Tuning a minibinder against the epoxyqueuosine reductase QueH

The target was QueH, an epoxyqueuosine reductase from the Terrabacteria group. Its binding site consisted largely of loops, flanked by helical segments, and mixed aromatic and proline side chains with many basic ones. All structures and binding effects described here came from prediction, and none was measured.

Target sequence: MKVLLHMCCGPCSTYPVQELMNEGVDIQGYFYNPNIHPIEEHTKRRENVEKFSKIKKIPVIYDDDFRQTEWEDMKDMGDARCLHCYSVRLENAAKLAAQKGCDAFSTTLLVSPYQKHDLIKELGEKYAAQYGTTFLYRDFRPGFRQGQQMAREMELYRQKYCGCILSLPI

Starting binder sequence: QPNPYATDPDSPFQLKYRRLEARGFSEGEILHIREAVDFLAYEIDPDNEYGLEGLTDAQFDALVARVLARQ

The binder had 71 residues, so any higher residue number below belongs to the target. Its second helix supplied most of the starting contacts, with L31, R34, E35 and D38 gathered around target Y114. Each variant was built on the current lead, initially this starting design, and compared with it.

The first variant, N3Q+E35F, was a far poorer predicted binder. Loop residue N3 had hydrogen-bonded to target D139 and rested against P142, while E35 had lain against Y114. The variant could not be placed reliably on the target, so its contacts were unknown, and neither swap could be singled out.

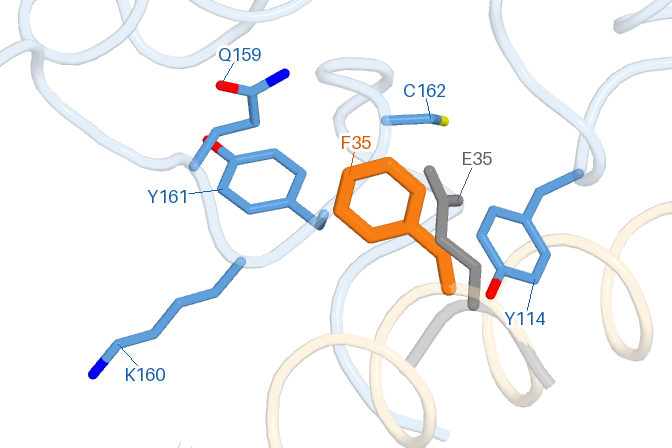
E35F is shown near target Y114, Y161 and C162, with the old side chain gray, the new one orange and target residues blue. The close-ups each come from a single predicted structure, whose polar contacts are dashed; the text goes by what most predictions agree on, which may be fewer bonds.

F39I+E43Q, both in helix 2, left predicted affinity about level. F39 had spanned target Q159, K160 and Y161, whereas isoleucine reached only K160. Glutamine gave up the salt bridge from E43 to K160, and binder I33 gained contact with P169. Neither the ring nor the salt bridge seemed essential, and the starting design stayed.

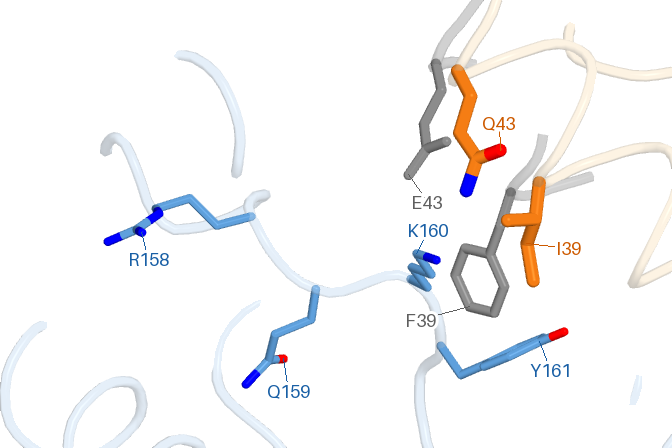
F39I and E43Q are shown beside target R158, Q159, K160 and Y161.

With F39N+Y50D, the modelled interface improved. In place of the ring's broad contact, N39 hydrogen-bonded to target R158 and to the backbone of K160 while still lying against that lysine. Loop position 50 only grazed R145 as either residue. The new hydrogen bonds were a plausible cause, although added negative charge near an arginine might also have helped, and the swaps were never separated. This variant became the current lead.

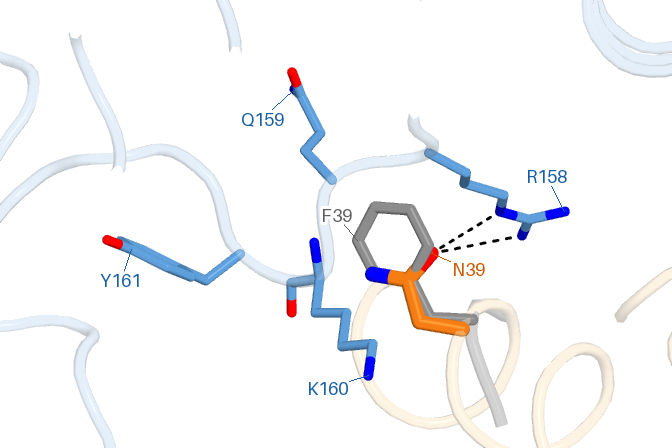
F39N is shown beside target R158, Q159, K160 and Y161.

A62E was predicted to be harmless but brought no gain. Neither residue at this position in helix 3 had lasting contact with the target, and the swap was not kept.

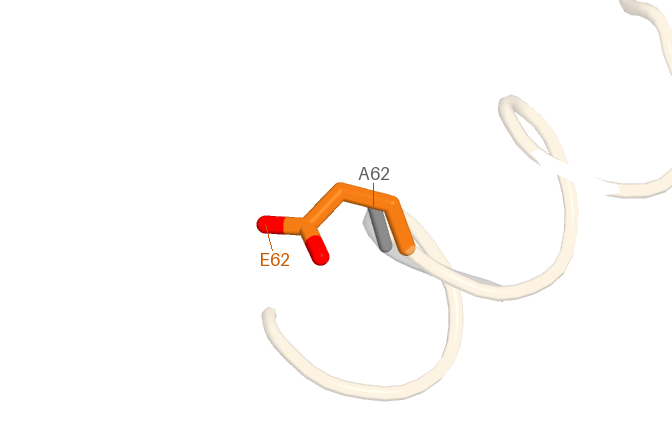
A62E is shown with no target residue near enough to draw.

Q1R+E49K likewise performed on a par with the current lead in silico. The amino-terminal residue lost a faint contact with target P142, and loop position 49 still skimmed R145, Q149 and R152. Such marginal contact probably explained why reversing a charge near arginines mattered so little. The pair was set aside.

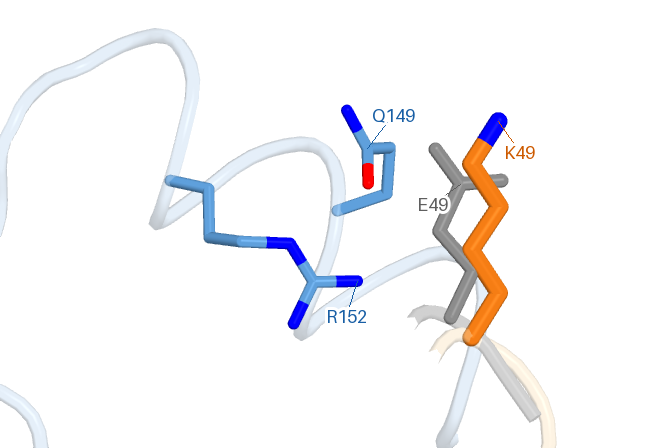
E49K is shown near target Q149 and R152.

Y42W made no real difference to predicted affinity. Both rings lay against target R158 from helix 2, so the larger indole apparently offered nothing extra, and tyrosine stayed.

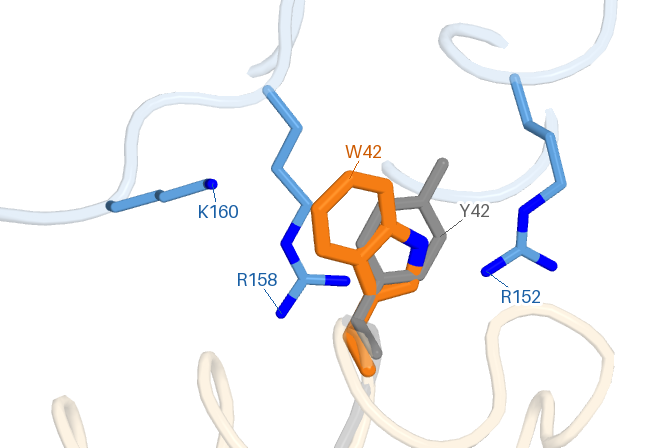
Y42W is shown with target R152, R158 and K160.

E49V was also neutral in the model and was not adopted. Valine brushed the same target residues as glutamate had. Acidic, basic and nonpolar side chains had now all been tolerated at this peripheral position.

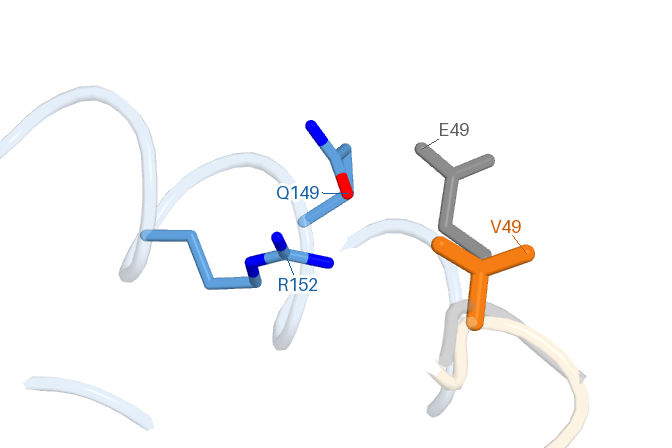
E49V is shown near target Q149 and R152.

E35A made predicted affinity fall sharply. Alanine still touched target Y114, but binder D38, one helical turn away, lost its hydrogen bond to that tyrosine. The glutamate may have helped to hold this arrangement, or its charge may have suited the basic surface. The swap was dropped.

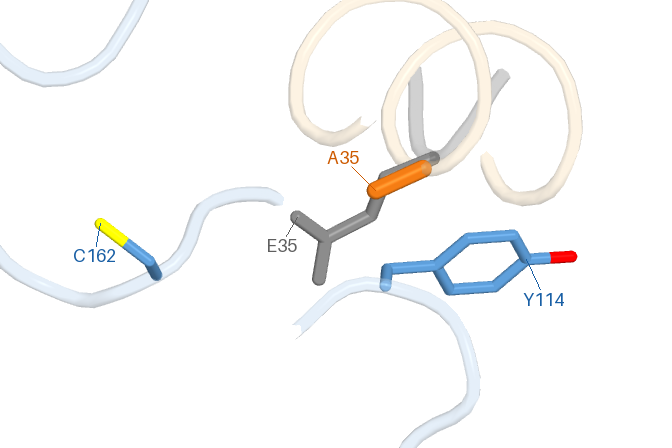
E35A is shown with target Y114 and C162.

P46L underperformed in silico and was discarded. Proline had made only glancing contact with target R152, and leucine made none consistently. So small a change hardly explained the result, but proline restricts the backbone and may have held this binder loop in shape.

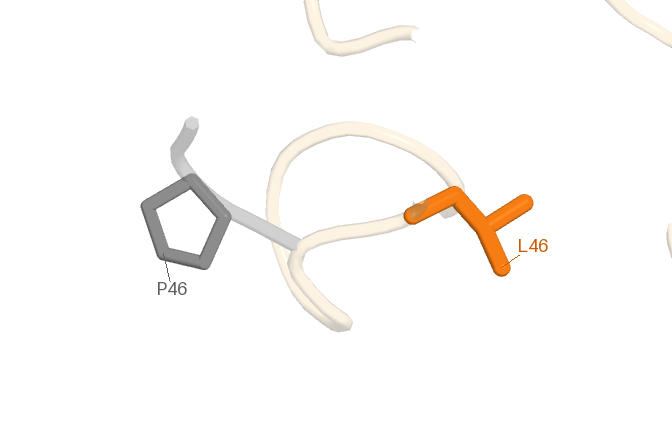
P46L is shown with the old binder superimposed on the new pose and no target residue close enough to draw.

With E35R+L52I, the modelled interface deteriorated. R35 kept contact with target Y114 and reached C162, while loop position 52 went from resting against Y114 to merely brushing it and R145. Binder D38 again lost its hydrogen bond to Y114, and Y5 lost contact with F144. Either swap could have been responsible, and neither was kept.

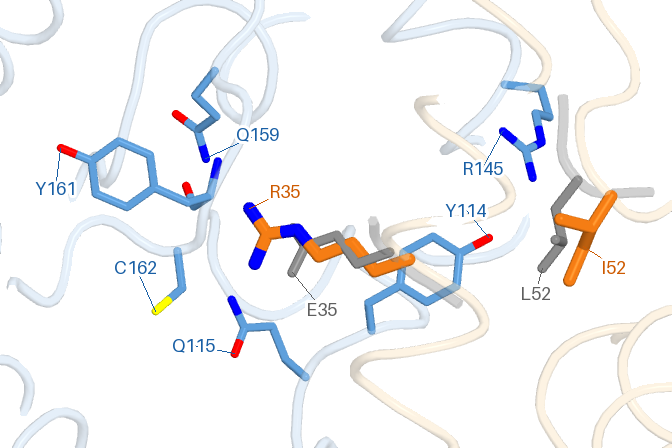
E35R and L52I are shown among target Y114, R145, Y161 and C162.

E35M was predicted to be harmful. Methionine extended the contact from target Y114 to Y161 and C162, and binder H32 gained contact with S167, although L31 came away from K116. Touching more of the target evidently did not compensate for removing the glutamate, which stayed.

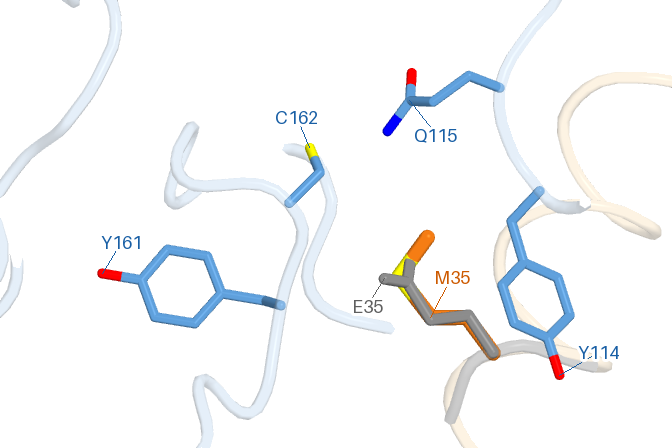
E35M is shown with target Y114, Q115, Y161 and C162.

Y5I, in the amino-terminal loop, lowered predicted affinity. Tyrosine had covered target P113, R141 and F144, of which isoleucine retained only F144. Binder A6 picked up contact with R141, but N3 lost its hydrogen bond to D139. The broad ring probably anchored this loop better than a short, branched side chain could, and it was retained.

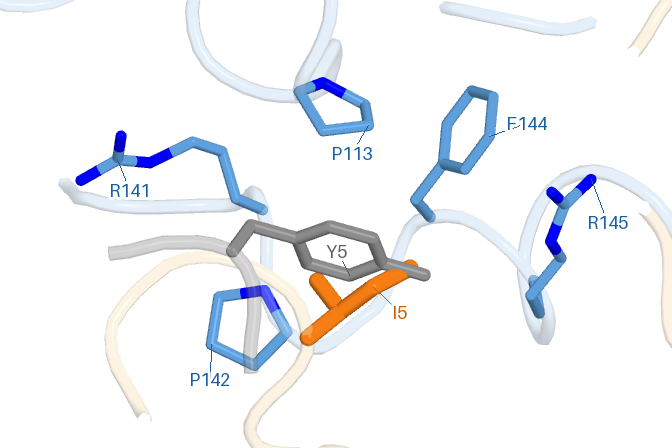
Y5I is shown with target P113, R141, P142 and F144.

R34M produced a far better predicted binder. Both side chains lay against target Y114 from helix 2, so the contacts alone did not explain the gain. Methionine can cover an aromatic ring without the cost of burying a charge, and removing an arginine may also have eased repulsion from this basic site. The variant became the current lead.

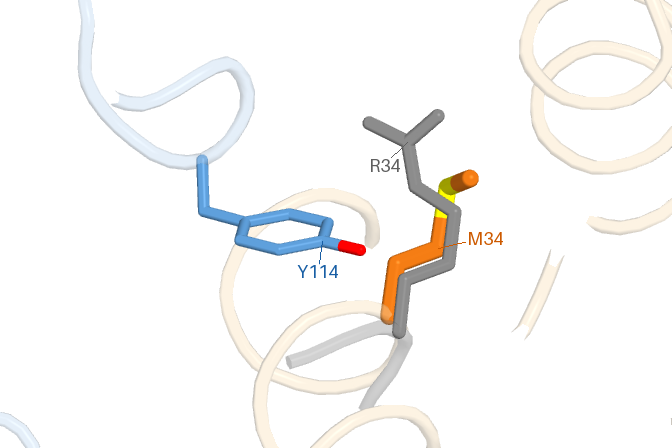
R34M is shown beside target Y114.

Predicted affinity fell with G28N+M34I, both in helix 2. Glycine had scarcely reached target D79 and K116, whereas asparagine hydrogen-bonded to K116. Isoleucine still met Y114, but the backbone of binder D38 lost a hydrogen bond to R158. A branched side chain may have fitted position 34 less well than methionine, though the effect of N28 could not be separated. Both were left behind.

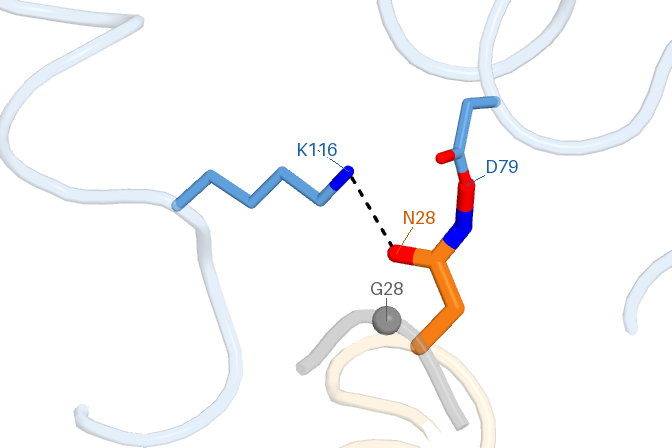
G28N is shown near target D79 and K116.

E35T gave a poorer predicted binder and was not kept. Threonine preserved the contact with target Y114. Binder Y5 gained a backbone hydrogen bond to R141 but left F144, and D38 lost its backbone bond to R158. Small, long nonpolar and polar replacements for E35 had each underperformed alone, suggesting a role for its negative charge, although E35 showed no salt bridge.

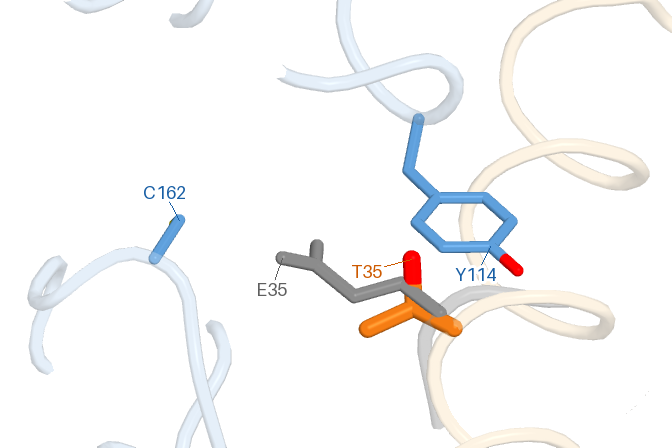
E35T is shown with target Y114 and C162.

L52E raised predicted affinity. Leucine had simply rested against target Y114. Glutamate kept that contact, hydrogen-bonded to the tyrosine and formed a salt bridge with R145. That arginine also gained a hydrogen bond from the backbone of binder D50 and contact with E53. These gains apparently outweighed the loss of the Y5 contact with F144 and the D38 backbone bond to R158, and the swap was kept.

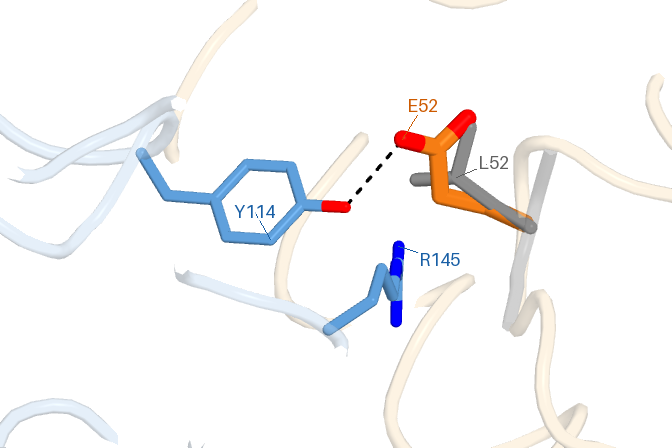
L52E is shown with target Y114 and R145.

The best design overall was therefore R34M+F39N+Y50D+L52E. It far outperformed the starting binder in silico, and its interface was modelled with confidence.

Final binder sequence: QPNPYATDPDSPFQLKYRRLEARGFSEGEILHIMEAVDNLAYEIDPDNEDGEEGLTDAQFDALVARVLARQ

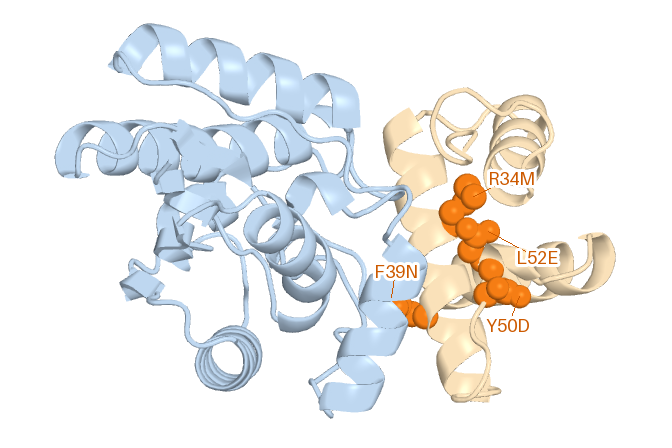
The final complex is shown with the target pale blue, the binder pale orange and the side chains that differ from the start as orange spheres.

The predictions favored a binder that surrounded target Y114 and answered the nearby basic residues with acidic or polar groups. Binder F13, L31, M34, E35, D38 and E52 enclosed the tyrosine, with flexible, uncharged methionine preferred at 34 and glutamate at 35 and 52. The carboxylates of D38, E52 and E53 paired with target R145, and D38 also paired with R158. A small hydrogen-bonding amide at 39, adopted together with D50, suited target R158 and K160, while either aromatic ring tested at 42 served against R158. Binder N3 and the ring of Y5 secured the patch formed by target P113, D139, R141 and P142.

The predictions argued against replacing E35, trading the Y5 ring for a branched side chain, putting leucine in place of P46, or leaving arginine at 34. Swaps at peripheral positions 1, 49 and 62 offered little, and extra contacts alone were no guarantee of better predicted binding.